Side-chain recognition between a nanobody and HypA

The target is the hydrogenase maturation nickel metallochaperone HypA from an Omnitrophica bacterium.

Target sequence: MHEYSLVNSVIKSIINKTKDLNIKKITSIKIKLGKLKMVSKEEFQDTFSFLASNTICEGAKLDIEETDDDILEIENIEVESDKD

Starting nanobody, numbered sequentially along the chain: EVQLVESGGGLVQPGGSLRLSCTTSTSLSSFNITGWYRQAPGKQRELVASITRGGRINYADSMKGRFTISRDNARNTVFLEMNNLTTEDTAVYYCNAIRFITRSFSVDYWGQGTQVTVSS

The two are predicted to dock like this:
């Protein structure tokens, strides 16, 4: 499943890039998704909702900027600070 | 874990003043940018003021001259002094801290927000 591979790569990359930050929950993720990846925003969103379960990305808002290339890139995440 | 705790919000009359505080659980110098955003009902969250690690300050045009951002690095606290308040300043005010991880990837931390209500 092409969309599953792309979405898993995003989730894995976020976990790796933030491993030293002690983040428990991400509220928003901004990505660039190139049209040449041949996955629509809707397919990416749906697959993300499914695969993010039981990860720090669960329930995060996914903000997708479509571009005219073959790039898949994570630009920003938002984190709500801990109350404790 | 990063914690951002806002305080100082409340009810104030038009023309009044408030001082907001945001205390961070980590050193302020660990963030590249800290600052304040606000969100009024039915509106998008908008920048109010920010200050970089090096001390460069940026204000949204509409707040310039009425609002002052400052910080106390020793107490890990960022302040927003708000003067001459109007009903259009009514919003939830959020502390924000940004950490640049790479040139193309950043992490935004958000506080829970503190309500400011300007009403006669």
């Amino acid at each position: 499943m092409h969309e599953y591979s792309l979405v898993n790569s995003v989730i894995k990359s976020i976990i790796n890039k933030t491993k030293d930050l002690n983040i428990k929950k991400i509220t928003s993720i901004k990505i660039k998704l190139g049209k040449l990846k041949m996955v629509s925003k809707e397919e990416f969103q749906d697959t993300f909702s499914f695969l993010a379960s039981n990860t720090i990305c669960e329930g995060a808002k996914l903000d997708i900027e479509e571009t005219d290339d073959d790039i898949l890139e994570i630009e920003n995440i938002e984190v709500e600070s801990d109350k404790d | 874990e990063v914690q951002l705790v806002e305080s100082g919000g409340g009810l104030v009359q038009p023309g009044g003043s408030l001082r907001l505080s945001c205390t961070t659980s980590t050193s302020l110098s660990s963030f590249n940018i800290t600052g304040w955003y606000r969100q009024a009902p039915g509106k998008q969250r908008e920048l109010v003021a920010s200050i970089t690690r090096g001390g460069r300050i940026n204000y949204a045009d509409s707040m310039k001259g009425r609002f002052t951002i400052s910080r106390d690095n020793a107490r890990n606290t960022v302040f927003l002094e708000m003067n001459n308040l109007t009903t259009e300043d009514t919003a939830v005010y959020y502390c924000n801290a940004i950490r640049f991880i790479t040139r193309s990837f950043s992490v935004d931390y958000w506080g829970q927000g503190t309500q400011v209500t300007v009403s006669s």

All structures here are computed models, and every binding outcome is a prediction drawn from them rather than a measurement.

The first step, F105S+S106G+V107I, ranks far below the starting design. All three replacements lie in the binder's CDR3 loop. Originally, Phe105 packs against the target's helical Lys17 and Thr18 and strand residues Ile74, Asn76 and Ile77. Binder Ser106 pairs its backbone with target Glu75 and Ile77 and hydrogen-bonds to Asn76, while Val107 rests on Ile77. The variant has no reliable pose. Losing the large ring may matter, but the replacements cannot be judged separately.

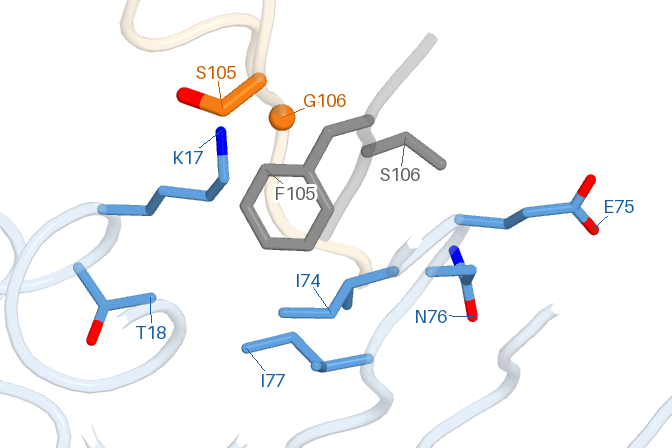
F105S and S106G on the earlier pose, with old side chains gray, new ones orange, and target Lys17, Thr18 and Ile74 to Ile77 blue. Each close-up shows one of several predicted models, with close polar atoms joined by dashes; a bond that most other predictions lack is treated as absent in the text.

With I101V, the ranking is essentially unchanged. Isoleucine and valine at this CDR3 position both only graze the target's Lys17 and Leu21, which may explain why one carbon fewer matters little. The starting design remains the incumbent.

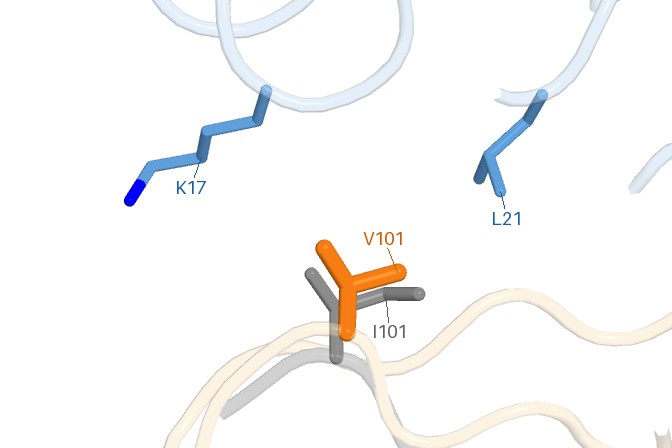
I101V beside target Lys17 and Leu21.

F105W underperforms the incumbent by a wide margin in silico. Phenylalanine bridges the target's helix and strand, whereas the tryptophan variant cannot be placed with confidence. Aromatic character is evidently not enough, and the larger indole may fit this site poorly.

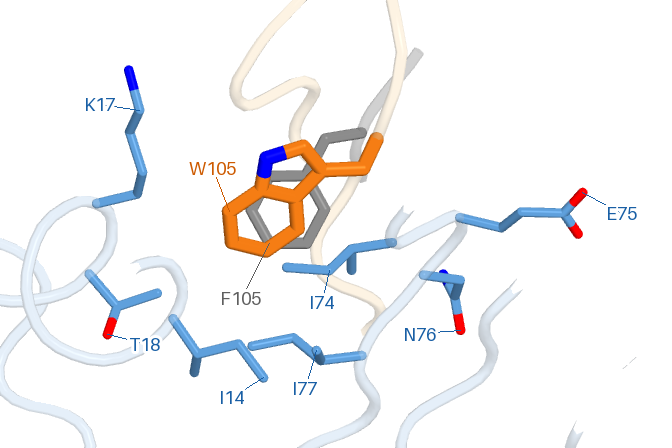
F105W with target Ile14, Lys17, Thr18 and Ile74 to Ile77.

The next step, V107A, ranks much lower. The binder's valine packs on target Ile77, and with alanine no dependable complex emerges. A lone methyl group probably covers too little of this hydrophobic surface, and alanine also favors a strand conformation less than valine does.

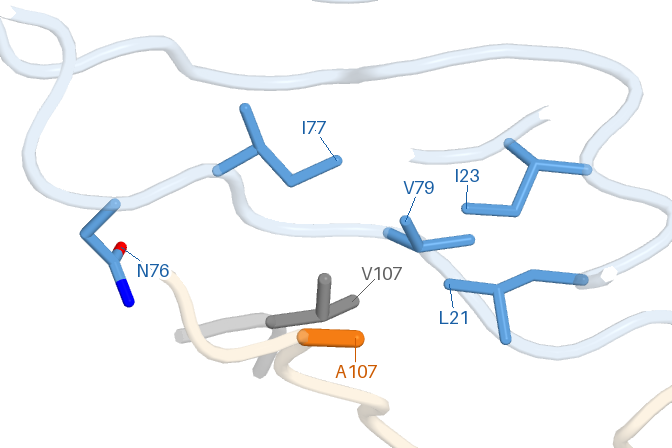
V107A on the earlier pose, near target Leu21, Ile23, Ile77 and Val79.

S104T+Y109L ranks far higher and becomes the incumbent. Local contacts hardly explain the gain: binder residue 104 still skims target Glu73 to Glu75, and residue 109 still packs on Val79. Elsewhere, the binder's Val2 and Arg99 now touch target Leu21, and Arg99 forms a salt bridge with Asp20. Target Glu78 loses its salt bridge to binder Arg45 and its hydrogen bond to Trp110. The binder may have settled closer to the helix, though neither replacement alone can be credited.

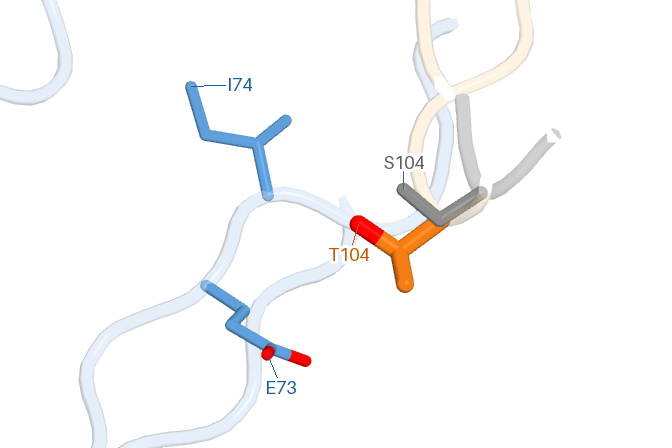
S104T beside target Glu73 and Ile74.

F105S+L109K falls far below the new incumbent. Binder Phe105 had packed on target Lys17, Ile74 and Ile77, and Leu109 on Val79, but the variant's position is uncertain. A small polar group and a charged one replace two hydrophobic side chains, and either could be costly.

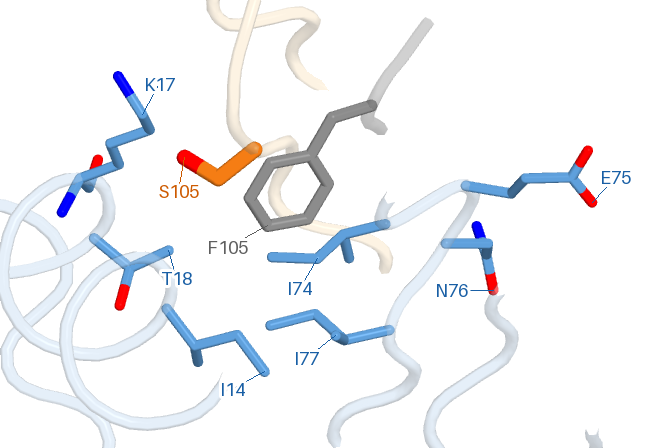
F105S on the earlier pose, among target Ile14, Lys17, Thr18 and Ile74 to Ile77.

For I101V+S106G+D108N, the ranking drops sharply. Binder Val101 keeps isoleucine's current contact with target Lys17. Like the aspartate before it, binder Asn108 hydrogen-bonds to target Asn76, packs on Glu78 and pairs its backbone with Ile77 and Val79. Gly106 preserves backbone pairing but loses the hydrogen bonds to Asn76. That loss, or glycine's flexibility within a strand, may contribute, although the cause is not isolated.

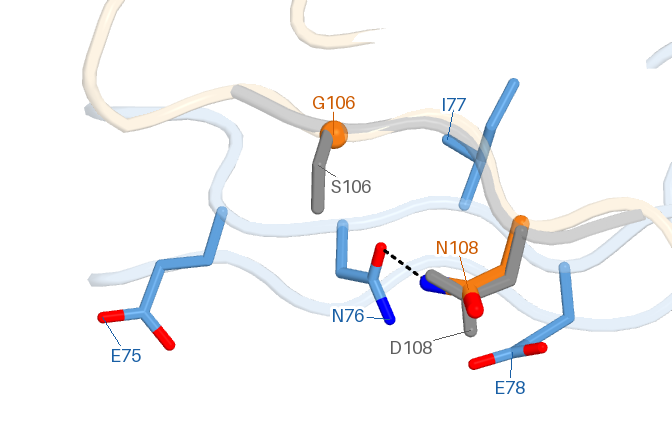
D108N and S106G along target Glu75, Asn76, Ile77 and Glu78.

R99N+F105Y+D108K also ranks far lower. It removes the CDR3 arginine that reaches target Asp20 and Leu21, adds a hydroxyl to the ring at 105, and reverses the charge at 108. Lysine might seem suited to neighboring target Glu78, but no trustworthy pose is found, and any benefit could be masked by the other replacements.

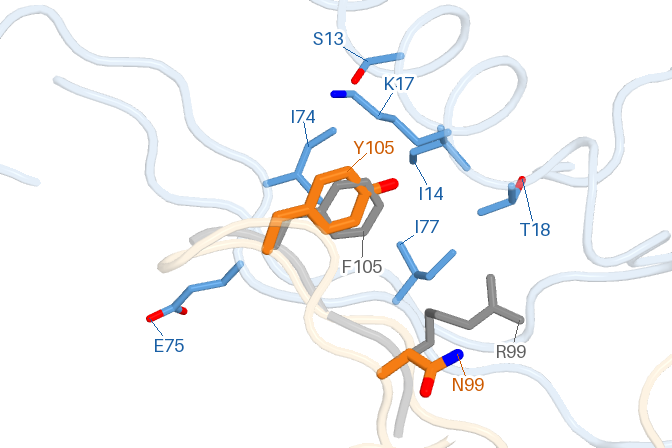
F105Y and R99N near target Ile14, Lys17, Thr18, Ile74 and Ile77.

L109F outperforms the incumbent in silico and is carried forward. Leucine packs only on target Val79, while phenylalanine also reaches Leu21, which binder Val2 and Arg99 cease to touch. Framework Gln3 gains contact with target Ser81, and Trp110 recovers its hydrogen bond to Glu78. The broad, nonpolar ring plausibly covers this hydrophobic patch better.

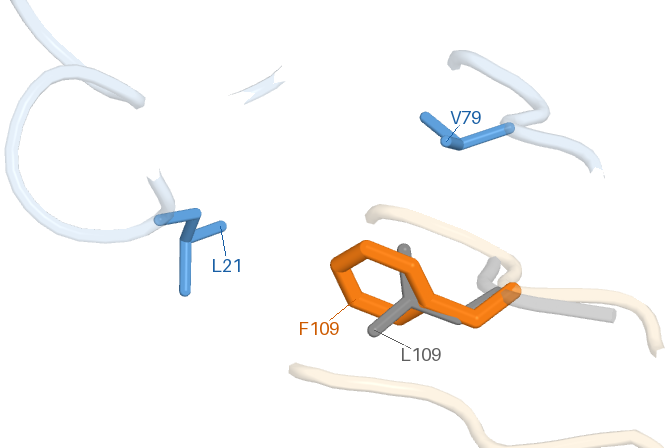
L109F with target Leu21 and Val79.

The step I101F+F105L ranks well beneath the incumbent, by a large margin. Both original binder residues touch target Lys17, with Phe105 extending to the strand, and the variant yields no credible placement. A ring at 101 apparently cannot substitute for one at 105, or is itself disruptive.

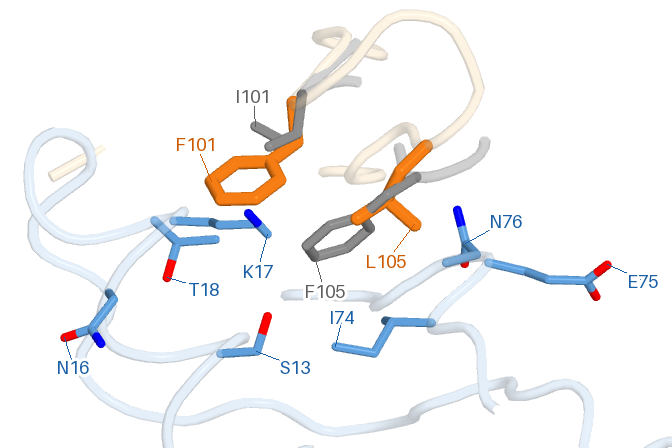
F105L and I101F on the earlier pose, near target Lys17, Thr18, Ile74 and Asn76.

R99L+T104V+D108I ranks higher and takes over as incumbent. Binder residue 99 trades its salt bridge with target Asp20 for packing on Leu21, which Phe109 no longer touches. Val104 remains peripheral. Binder Ile108 keeps the backbone pairing and packs on target Asn76 and Glu78, while the hydrogen bonds from residues 106 and 108 to Asn76 disappear. Isoleucine suits a strand and removes a negative charge beside Glu78. This may help, as may leucine's hydrophobic contact, but the gain belongs to the set.

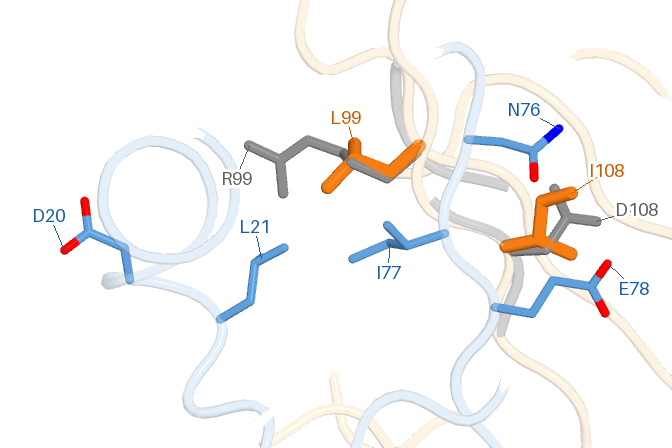
D108I and R99L with target Asp20, Leu21, Asn76, Ile77 and Glu78.

With F105H, the design underperforms heavily in silico. Phenylalanine's packing across the target's helix and strand gives way to an unresolved binding arrangement. Histidine is flat and aromatic too, but smaller and more polar, which probably suits target Ile74 and Ile77 less well.

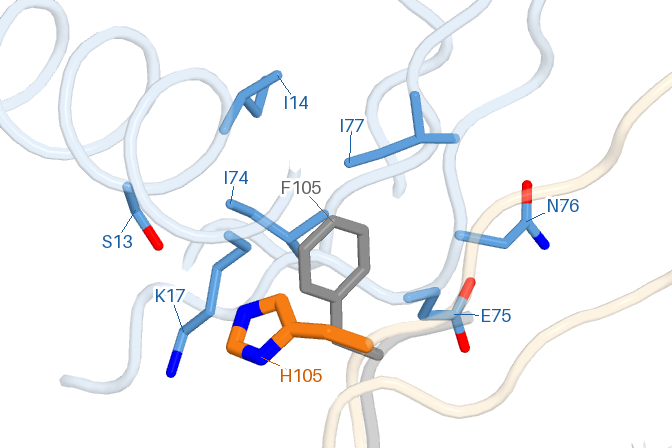
F105H among target Ile14, Lys17 and Ile74 to Ile77.

F105M+I108T ranks lower than the incumbent. Binder Met105 still packs on target Ile74 and Ile77 but loses Lys17, Thr18 and Asn76. Thr108 keeps the backbone pairing and exchanges packing on Asn76 and Glu78 for a hydrogen bond to Asn76, and binder Ser106 bonds to that residue again. The restored polar contacts seem not to offset the reduced packing.

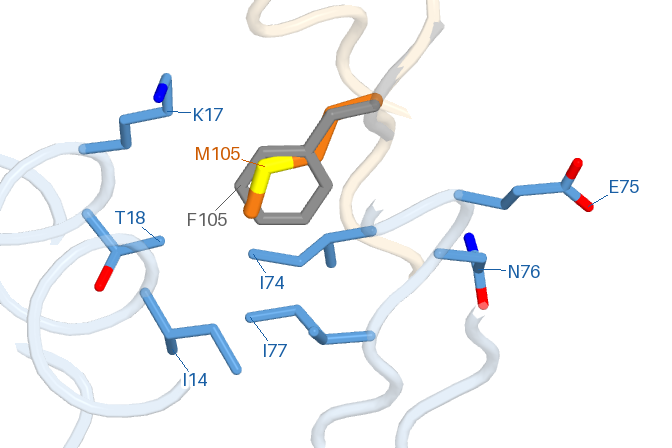
F105M with target Ile14, Lys17, Thr18, Ile74 and Ile77.

A steep fall in rank follows V104K+V107L+F109W. The original binder residues respectively skim target Glu73 to Glu75, pack on Ile77 and pack on Val79. The variant's pose is unreliable, so the model cannot show whether lysine reaches the glutamates. Larger side chains at 107 and 109 may crowd the interface.

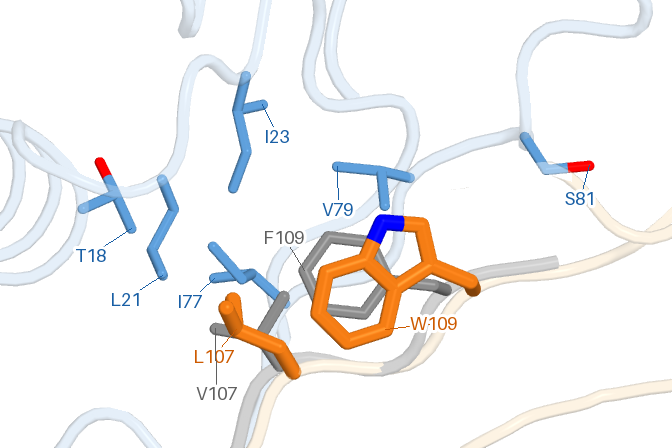
V107L and F109W near target Leu21, Ile23, Ile77 and Val79.

L99V+I101P+F105L ranks much lower. Binder Val99 retains contact with target Leu21, but Pro101 only brushes Lys17, and Leu105 loses Thr18 and Ile77 while keeping Lys17, Ile74 and Asn76. Binder Val107 and Phe109 gain packing on Leu21, yet Gln3 loses target Ser81 and Asp82. Poorer filling at 105 or proline's constraint on the loop could be responsible.

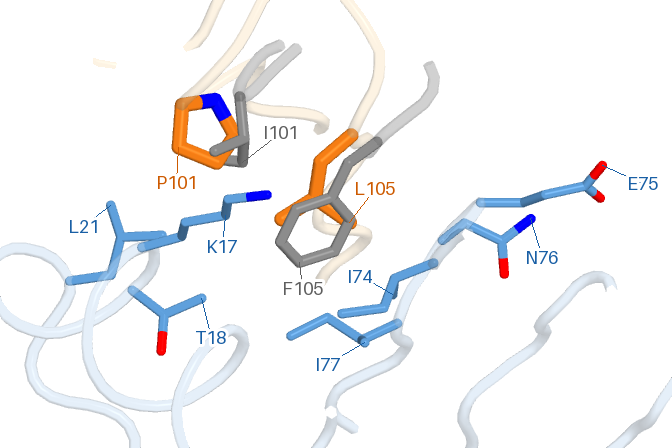
F105L and I101P with target Lys17, Thr18, Leu21, Ile74 and Ile77.

In silico, I101Y+V104I+F109V greatly underperforms the incumbent. Binder residue 101 moves its contact from target Lys17 to Leu21, and the previously peripheral residue 104 now packs on Lys17. Val109 keeps Val79 and adds Ser81, while binder Phe105 exchanges Asn76 for Glu75. These shifts suggest a less favorable seating of the loop, without revealing which replacement causes it.

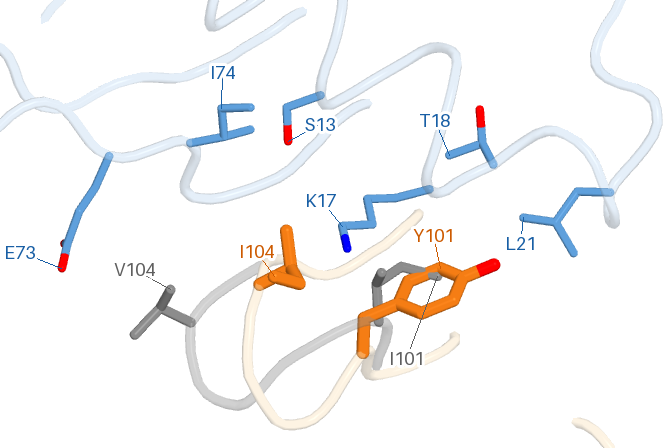
I101Y and V104I near target Lys17, Thr18, Leu21, Glu73 and Ile74.

F105N ranks below the incumbent. Asparagine hydrogen-bonds to the backbone of target Ile74 and touches Glu75, but gives up the ring's packing between helix and strand. Binder Arg103 picks up target Lys17, while framework Gln3 loses Ser81 and Asp82. The new polar bond appears to be an inadequate substitute for the nonpolar ring.

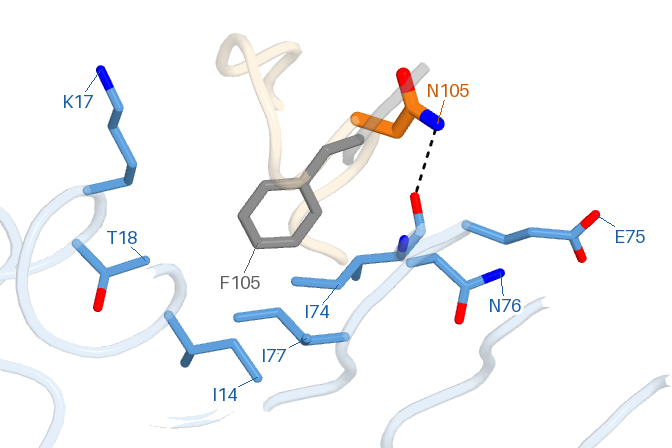
F105N among target Lys17, Thr18 and Ile74 to Ile77.

Returning to leucine with F109L lowers the ranking. Both side chains pack on target Val79, so that contact does not explain the difference. Binder Val107 gains target Leu21, while Gln3 loses Ser81 and Asp82. Phenylalanine thus outranks leucine in two backgrounds, both times with Gln3 touching Ser81, which suggests that the ring helps seat the framework.

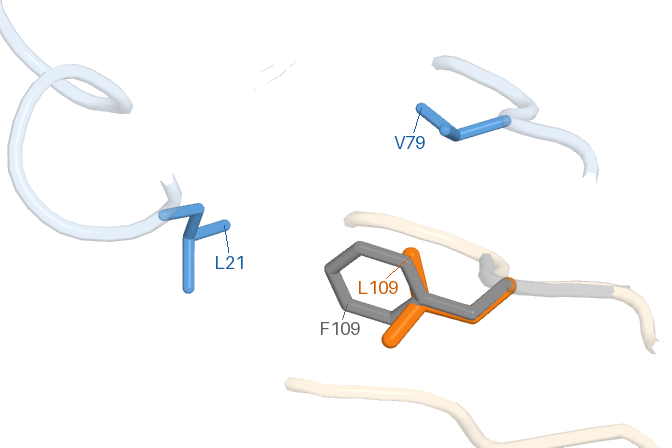
F109L beside target Leu21 and Val79.

The best design overall carries R99L+S104V+D108I+Y109F relative to the start. It ranks far above the starting nanobody, and its interface is predicted with confidence.

Its sequence is: EVQLVESGGGLVQPGGSLRLSCTTSTSLSSFNITGWYRQAPGKQRELVASITRGGRINYADSMKGRFTISRDNARNTVFLEMNNLTTEDTAVYYCNAILFITRVFSVIFWGQGTQVTVSS

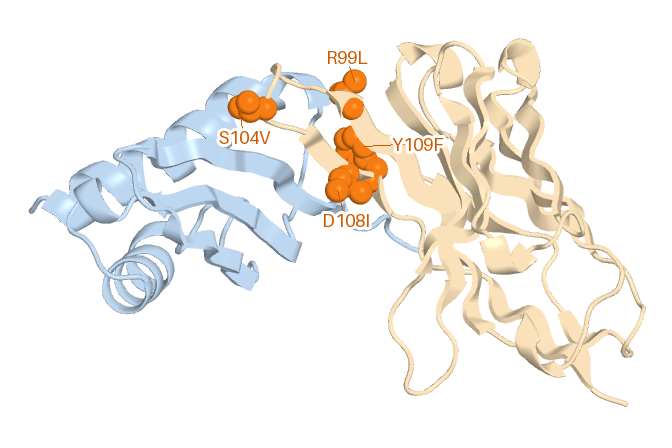
The final complex, with the target pale blue, the binder pale orange and the replaced side chains shown as orange spheres.

The predictions favor a binder that lies along HypA as an added strand, with residues 106, 108 and 110 pairing their backbones with target Glu75, Ile77, Val79 and Ser81. The framework extends this contact: Glu1 forms a salt bridge with target Lys24, Trp110 bonds to Glu78, and Gln3, Leu4 and Gln112 gather around Ser81.

Between the target's strand and helix, the models favor hydrophobic side chains of a particular size. Binder position 105 prefers phenylalanine, spanning target Lys17, Thr18, Ile74, Asn76 and Ile77. Position 107 prefers valine on Ile77, and 109 prefers phenylalanine on Val79. Binder Leu99 on target Leu21, Ile108 beside Glu78 and the peripheral Val104 are favored as a group, despite the loss of a salt bridge and hydrogen bonds. Position 101, beside target Lys17, accepts isoleucine or valine in the starting background.

The predictions argue most clearly against replacing Phe105, even with another aromatic residue, and against shrinking Val107 to alanine or Phe109 to leucine. Glycine at 106, proline or rings at 101, and introduced lysines appear only in poorly ranked combinations, so the case against each is less certain.